Substitutions in a nanobody against a bacterial RNA-binding protein

A leucine projecting from a helical stretch sat at the centre of the binding site, with a tyrosine and a tryptophan to one side and a proline and several charged residues to the other. The target was a bacterial RNA-binding protein, possibly a single domain of it, and the binder was a nanobody of 118 residues. All structures and changes in binding described here were predicted, not measured.

Target sequence: MDKIKDIVNDVMGDWAVKREGAGPEAPSAWLKKVLTKKELAHIRFNYFKKGVLGVWVDSSSWLYAFNLKKPDLLEKLRKVAGGIQDIRFRIGVTK

Starting nanobody: QVQLQESGGGLVQAGGSLRLSCAASGYTDSIYAMGWYRQAPGKEREFVAAIIMDGITMYADSVKGRFTISRDNAKNTVYLQMNSLKPEDTAVYYCAAGLAGPEYYMYWGQGTQVTVSS

Backbone model:
């Protein structure tokens, strides 16, 4: 029995169910619309909960860069997905 | 507490150049990145360029190849060399500084006007 897999599936399923009116759209699709291909290579979706988009970043240099760009990223993200209040970056595995 | 002071704005003809400066003062030890945003009348503030304390630079696509960001770490000053200016570059340019901490706070300067006439 894989409890970790079940927990991850529950979170993703819960998120998808709560977005009525349109089919589920993964937050990675939002990130693809606003980030360059080079930027995308350094991040991975982590979570989206209560308006906060969590993102893994693979280095401190990219972490600093994304935090400085955060106001611009949030404005662009809000144009492609409603309900985004904040984006938070943490160093972690992206692959 | 960090204060940012921009300078170097002005009026220039299309195709011309300007160099913006931003000096950081106050509690500057935790600055991990500095950069520039701009805002044209009736438009949202947009990212222009950034330089990270390790020397990495980033640019918006609209300015890449024309603008160069650099840093004088001894004086906590960043520069934006703007070449091949276009009327579309007309905006108030804001210096931004990112500080290390639990929430990665940003400080903003007061802004300096850049006007590019055709």

Residues are numbered sequentially along each chain, without an antibody numbering scheme. In the starting model, the target's central Leu68 was packed against nanobody Ala33, Ala50 and Met106. On the nanobody framework, Tyr37 hydrogen-bonded to the backbone of Leu68, and Phe47 lay against target Lys69 and Asp72. Each trial made substitutions in the best design so far, initially the starting nanobody, and was compared with it.

Trial 1. D54L replaced a CDR2 aspartate that hydrogen-bonded to target Ser61. Predicted affinity was lower, and the substitution was dropped. Leu54 only grazed the serine. A hydrocarbon side chain cannot accept a hydrogen bond, and it apparently offered too little packing to compensate.

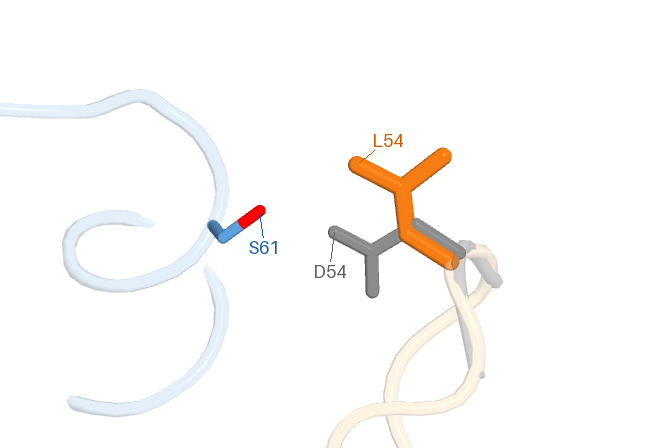
D54L beside target Ser61, with the old side chain in gray, the new one in orange and target residues in blue. The close-ups each come from a single predicted structure, whose polar contacts are dashed; only those that persist from model to model count as bonds in the text.

Trial 2. Y32F+Y104R changed two tyrosines: Tyr32 in CDR1, which lay against target Tyr64 and Asn67, and Tyr104 in CDR3, which also rested on Asn67. Computed binding went down sharply, and neither was kept. The complex could no longer be modelled with confidence. Removing a hydroxyl at 32 and introducing a positive charge at 104 were both possible causes.

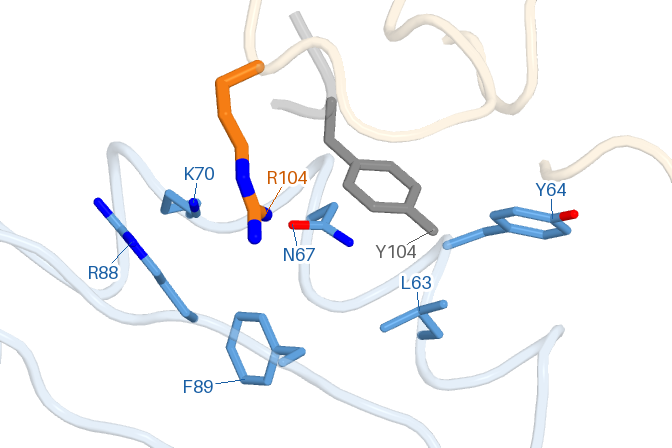
Y104R, overlaid on the earlier pose, near target Tyr64, Asn67 and Lys70.

Trial 3. Y104F, on its own, removed the hydroxyl from the CDR3 ring that packed against target Asn67. It was predicted to be tolerated, with no clear gain, so tyrosine stayed. Phe104 kept the contact with Asn67 and also reached Tyr64, suggesting that the hydroxyl contributed little in this design.

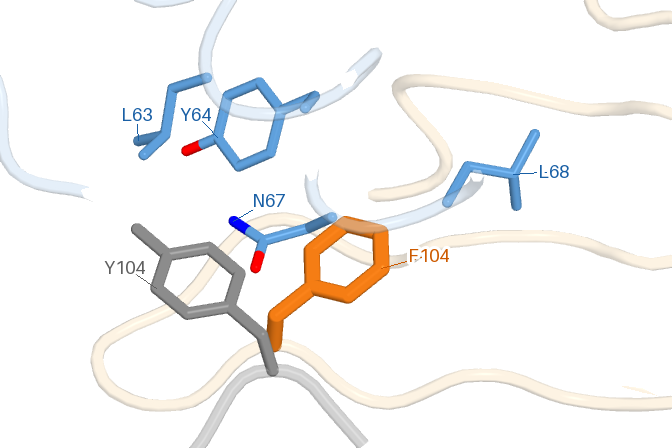
Y104F with target Leu63, Tyr64, Asn67 and Leu68.

Trial 4. Y32W+M58L+Y104D altered both tyrosines beside target Asn67, along with Met58 in CDR2, which stretched across target Glu39, Trp62, Ala65 and Lys69. The variant ranked far worse and was discarded. No reliable binding arrangement emerged. Tryptophan may have crowded Tyr64, or aspartate may have been costly to shield from water, but the three effects could not be separated.

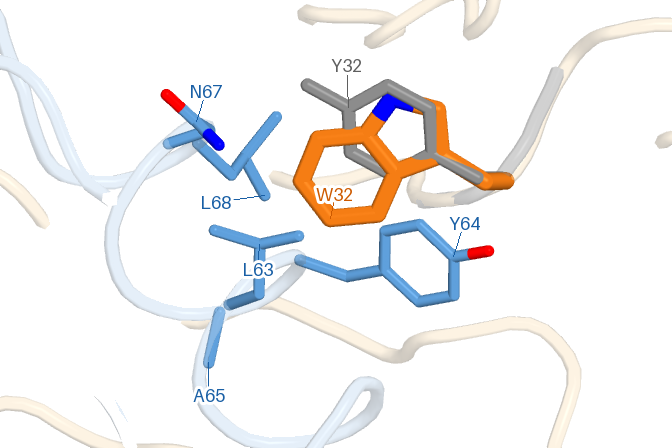
Y32W, placed on the earlier pose, with target Tyr64, Asn67 and Leu68.

Trial 5. Y32I+A96T+Y104E replaced the same tyrosines at the target's Tyr64 and Asn67 patch, plus Ala96, which brushed Leu68 from the base of CDR3. The set was expected to reduce affinity greatly and was not retained. The nanobody's placement became uncertain. Every variant so far with a charge at 104 had fared badly, but each had also changed position 32, so neither position could be singled out.

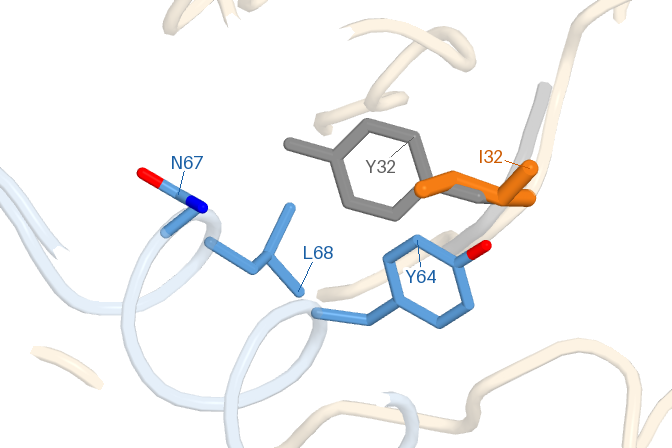
Y32I on the earlier pose, beside target Tyr64, Asn67 and Leu68.

Trial 6. D54Q+I56V changed two CDR2 residues near target Ser61: the aspartate that hydrogen-bonded to it and an isoleucine that just reached it. Computed binding went down, and both were dropped. Val56 packed against target Trp62 and nanobody Met58 gained a contact with Phe66, but Gln54 hardly met the serine. As with leucine at 54, the lost hydrogen bond was a likely cause. Glutamine is polar, but it is longer than aspartate and uncharged.

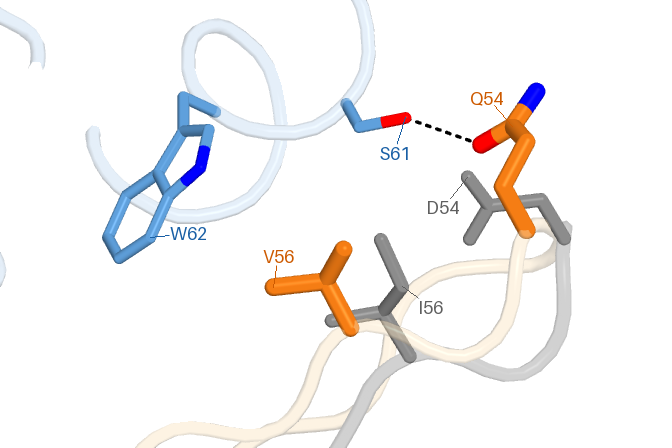
D54Q+I56V with target Ser61 and Trp62.

Trial 7. Y32V+M34W+G98F removed the ring lying on target Tyr64 and Asn67 and enlarged Met34 in CDR1 and Gly98 in CDR3, both in marginal contact with Leu68. Predicted affinity was much lower, and nothing was carried forward. There was no dependable model of the complex. Two new aromatic side chains may have overfilled the space around Leu68, although the valine could also have contributed.

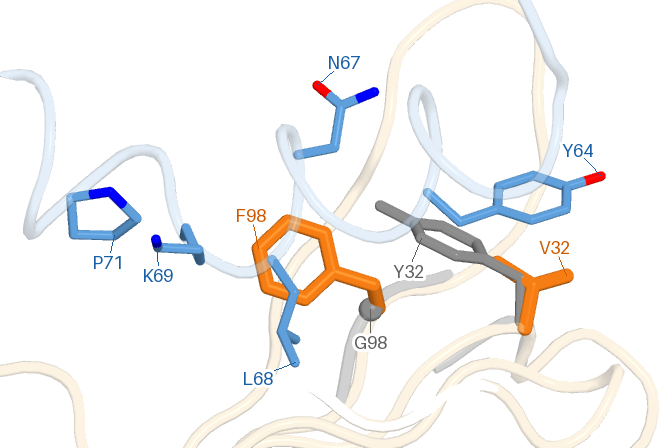
Y32V and G98F, overlaid on the earlier pose, near target Tyr64, Leu68 and Pro71.

Trial 8. Y32I+D54Q replaced the tyrosine against target Tyr64 and Asn67 and the aspartate bonded to Ser61. The pair was predicted to be severely damaging and was rejected. The binding mode was left unresolved. D54Q had been part of a milder loss in trial 6, which cast suspicion on Ile32, alone or in combination with it.

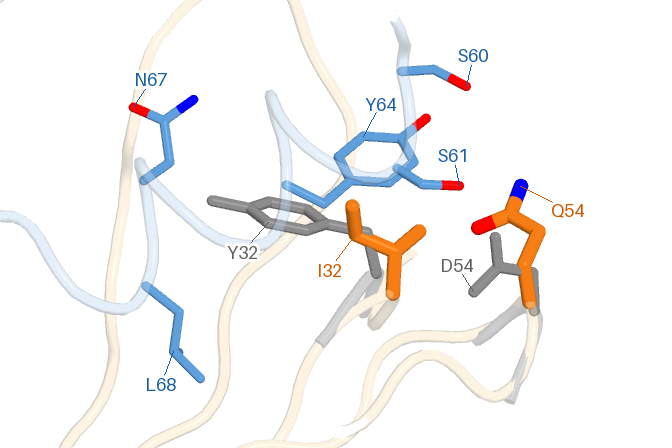
Y32I+D54Q, placed on the earlier pose, with target Ser61, Tyr64 and Asn67.

Trial 9. A96Y put a large ring at the base of CDR3, where alanine had lightly touched target Leu68. The design ranked far worse, so alanine stayed. This single substitution was enough to leave no credible pose. The light contact probably did not signal spare room: tyrosine may have collided with the target or with neighbouring nanobody side chains.

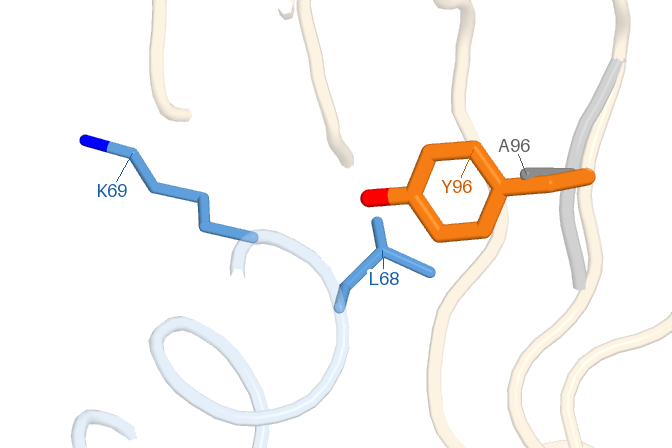
A96Y on the earlier pose, near target Leu68 and Lys69.

Trial 10. Y32L+I56S exchanged the ring on target Tyr64 and Asn67 for leucine and shortened the isoleucine at the edge of Ser61. Computed binding fell steeply, and the pair was set aside. No trustworthy complex was obtained. Every nonpolar replacement at 32 had now appeared in a much poorer variant, though always alongside other substitutions.

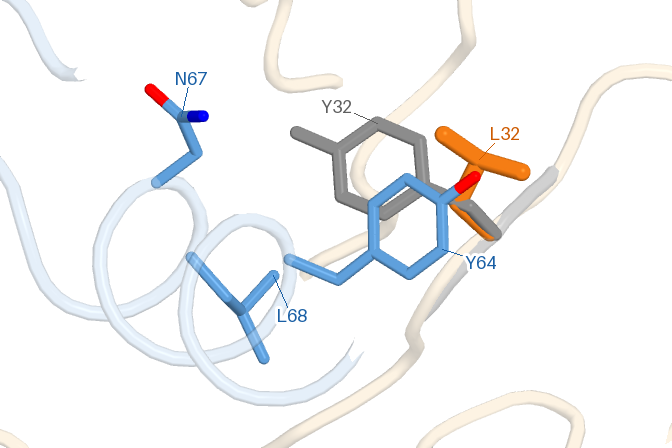
Y32L, overlaid on the earlier pose, with target Tyr64, Asn67 and Leu68.

Trial 11. Y32N, alone, put a small amide in place of the CDR1 ring that contacted target Tyr64 and Asn67. Predicted affinity was higher, and this became the best design so far. Asn32 still packed against Tyr64 but no longer against Asn67, so extra contact did not explain the gain. A compact, neutral, polar side chain may have fitted more easily beside the target's ring while remaining comfortable in water.

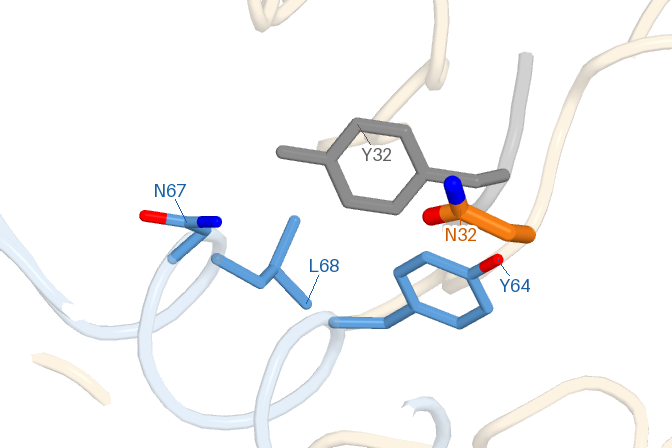
Y32N with target Tyr64, Asn67 and Leu68.

Trial 12. M34L+G35I+I56L changed two CDR1 residues that skimmed target Leu68, and Ile56, which in the current model packed against Trp62. The combination was expected to reduce affinity greatly and was dropped. The nanobody shifted: Leu34 and Ile35 made no lasting target contact, and Leu56 only brushed Ala65. Nanobody Phe47 and Met58 moved onto Leu68, while Ala33 left it and Tyr37 lost its hydrogen bond to the leucine's backbone. Asn32 traded Tyr64 for a hydrogen bond to Ser60. Added bulk at Gly35 may have displaced Leu68, though it was not tested alone.

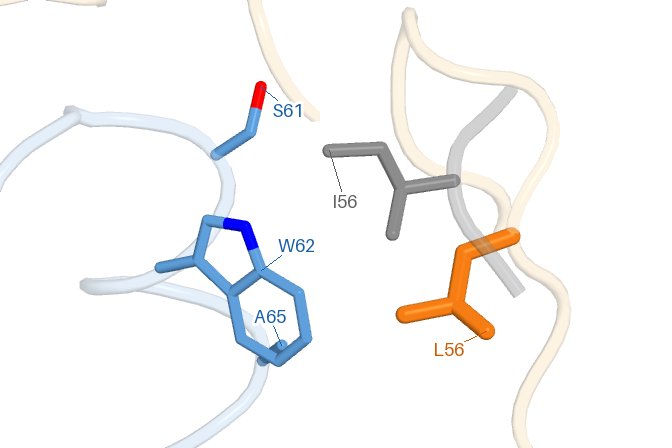
I56L with target Ser61, Trp62 and Ala65.

Trial 13. M58L+M106I replaced two methionines, one in CDR2 spanning target Glu39, Trp62, Ala65 and Lys69, the other in CDR3 against Leu68 and Pro71. Computed binding went up, and both substitutions joined Y32N in the best design so far. Leu58 kept the methionine's partners except Lys69, Ile106 kept Leu68 and Pro71, and nanobody Tyr104 now also packed against Leu68. Branched side chains are less flexible than methionine and may have covered these patches at a lower cost in ordering. The gain belonged to the pair, but it suggested that M58L had not been the main problem in trial 4.

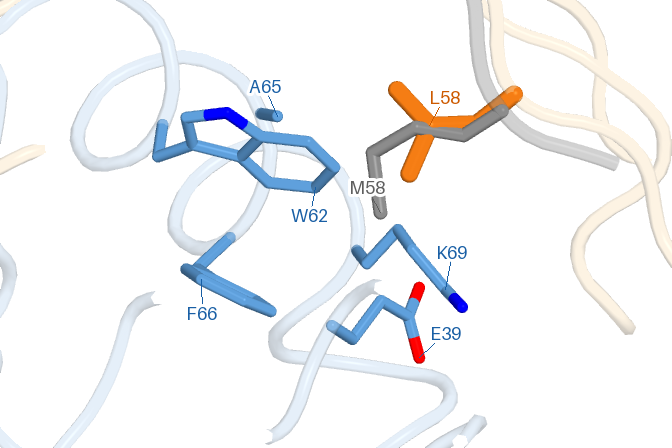
M58L with target Glu39, Trp62, Ala65 and Lys69.

Trial 14. G35D introduced a carboxylate at the CDR1 glycine lying just within reach of target Leu68. It was predicted to be highly damaging, and glycine was retained. The model no longer settled on a convincing pose. Aspartate would add both bulk and charge beside a hydrophobic side chain. Together with the isoleucine in trial 12, this suggested that position 35 needed to leave space for Leu68.

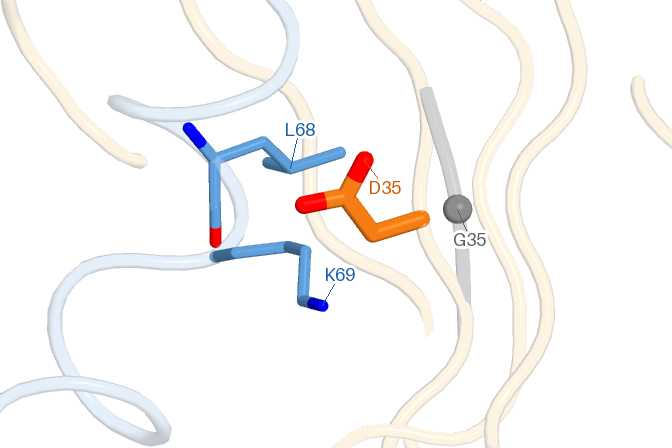
G35D, placed on the earlier pose, near target Leu68 and Lys69.

Trial 15. Y104I replaced the CDR3 tyrosine, which by now packed against target Asn67 and Leu68 and hydrogen-bonded to the Leu68 backbone. Predicted affinity was essentially unchanged, and the substitution was not adopted. Ile104 touched only Asn67, while framework Glu44 regained a salt bridge to target Lys79 seen in the starting model. Neither the ring nor its hydrogen bond appeared essential, although the salt bridge may have offset a loss.

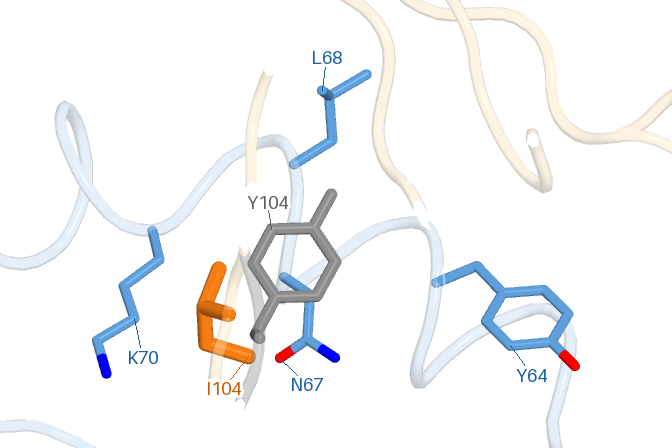
Y104I with target Tyr64, Asn67, Leu68 and Lys70.

Trial 16. N32D+A33R+Y104F placed opposite charges in CDR1, where Asn32 met target Tyr64 and Ala33 met Leu68, and removed the hydroxyl from Tyr104 beside Asn67 and Leu68. The variant ranked far worse and was discarded. Its position on the target was poorly defined. Since phenylalanine and isoleucine had each been tolerated at 104, the CDR1 substitutions were the likelier cause. A long, charged arginine seemed especially ill suited to alanine's place against Leu68.

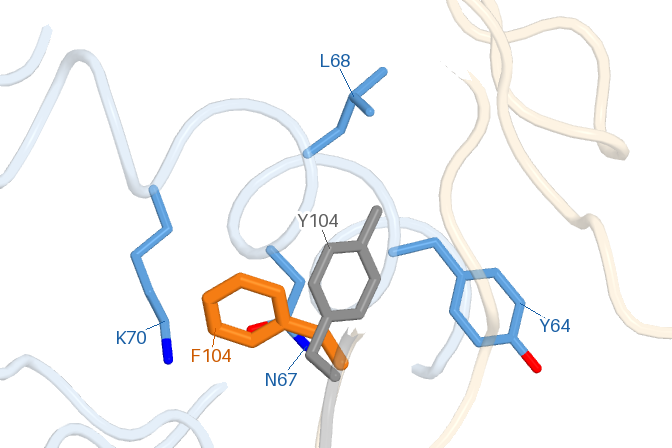
Y104F on the earlier pose, beside target Tyr64, Asn67 and Leu68.

Trial 17. M53R+G98V+A100R changed Met53 in CDR2, which had no persistent target contact, and two CDR3 residues, Gly98 and Ala100, which grazed target Leu68 and Tyr64 respectively. The set was expected to enhance affinity, and all three entered the best design so far. Val98 packed against both Tyr64 and Leu68, whereas Arg53 stayed clear of the target and Arg100 only brushed Tyr64. Nanobody Ala33 and Tyr104 gained contact with Tyr64, and Tyr104 also reached Leu63 while losing its backbone hydrogen bond. Nanobody Ile52 left Tyr64, and Leu58 left Glu39. Valine plausibly filled a small gap that the phenylalanine of trial 7 may have overfilled, but its effect was not isolated from the arginines'.

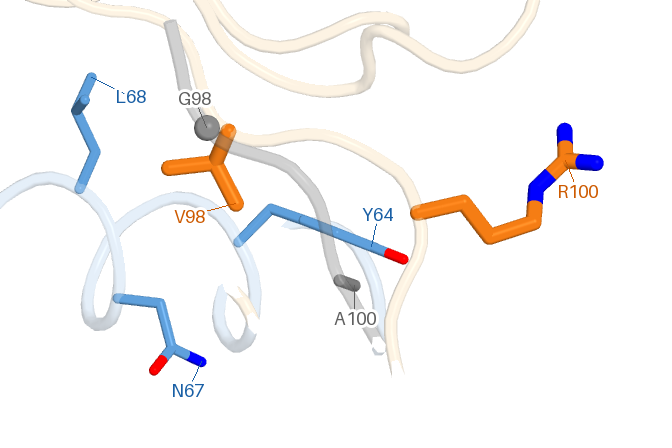
G98V and A100R with target Tyr64, Asn67 and Leu68.

Trial 18. I52F+I106T enlarged the CDR2 isoleucine against target Ser61 and Ala65 and made the CDR3 isoleucine against Leu68 and Pro71 smaller and more polar. Computed binding went down sharply, and both isoleucines stayed. No well-defined complex was predicted. The ring may have been too large so close to the helix, the threonine may have weakened a hydrophobic contact, or both.

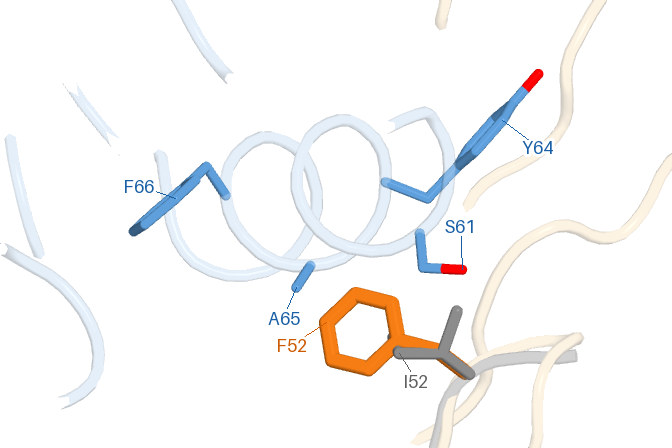
I52F, overlaid on the earlier pose, with target Ser61, Tyr64, Ala65 and Phe66.

The best design overall came from trial 17 and carried Y32N+M53R+M58L+G98V+A100R+M106I. It ranked far better than the starting nanobody, and its interface was predicted with confidence. In this model, Asn32 both packed against target Tyr64 and hydrogen-bonded to it.

Final nanobody: QVQLQESGGGLVQAGGSLRLSCAASGYTDSINAMGWYRQAPGKEREFVAAIIRDGITLYADSVKGRFTISRDNAKNTVYLQMNSLKPEDTAVYYCAAVLRGPEYYIYWGQGTQVTVSS

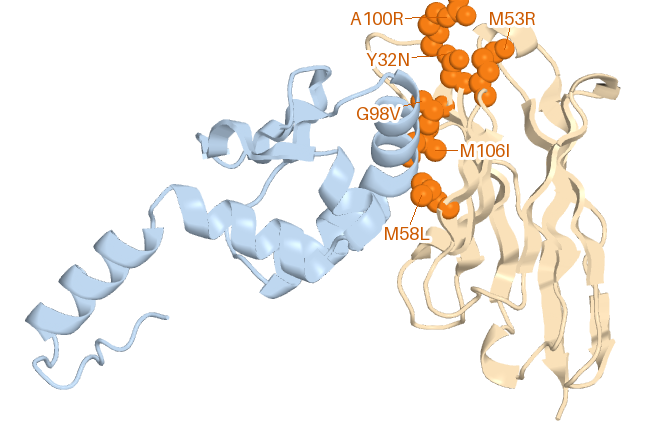
The whole final complex, with the target in pale blue, the nanobody in pale orange and side chains that differ from the start as orange spheres.

Against this target, the predictions favored a close, nonpolar fit around its Leu68 and Tyr64. On the nanobody, that meant alanine at 33, valine at 98 and isoleucine at 106, with small residues left at 35 and 96. Ile52, Ile56 and Leu58 covered the target's Ser61, Trp62 and Ala65. Position 104 accepted tyrosine, phenylalanine or isoleucine against Asn67.

The favored polar residues on the nanobody were a small, neutral asparagine at 32 beside target Tyr64 and an aspartate at 54 bonded to Ser61. Framework Tyr37 and Phe47, which were never varied, held the target's stretch from Leu68 to Asp72 through packing and hydrogen bonds.

The predictions most directly disfavored aspartate at nanobody position 35, tyrosine at 96 and loss of the hydrogen bond from 54. Nonpolar replacements at 32, charges at 32, 33 or 104, large rings at 34, 52 or 98, and threonine at 106 were also suspect, though each was seen only in combination with other substitutions.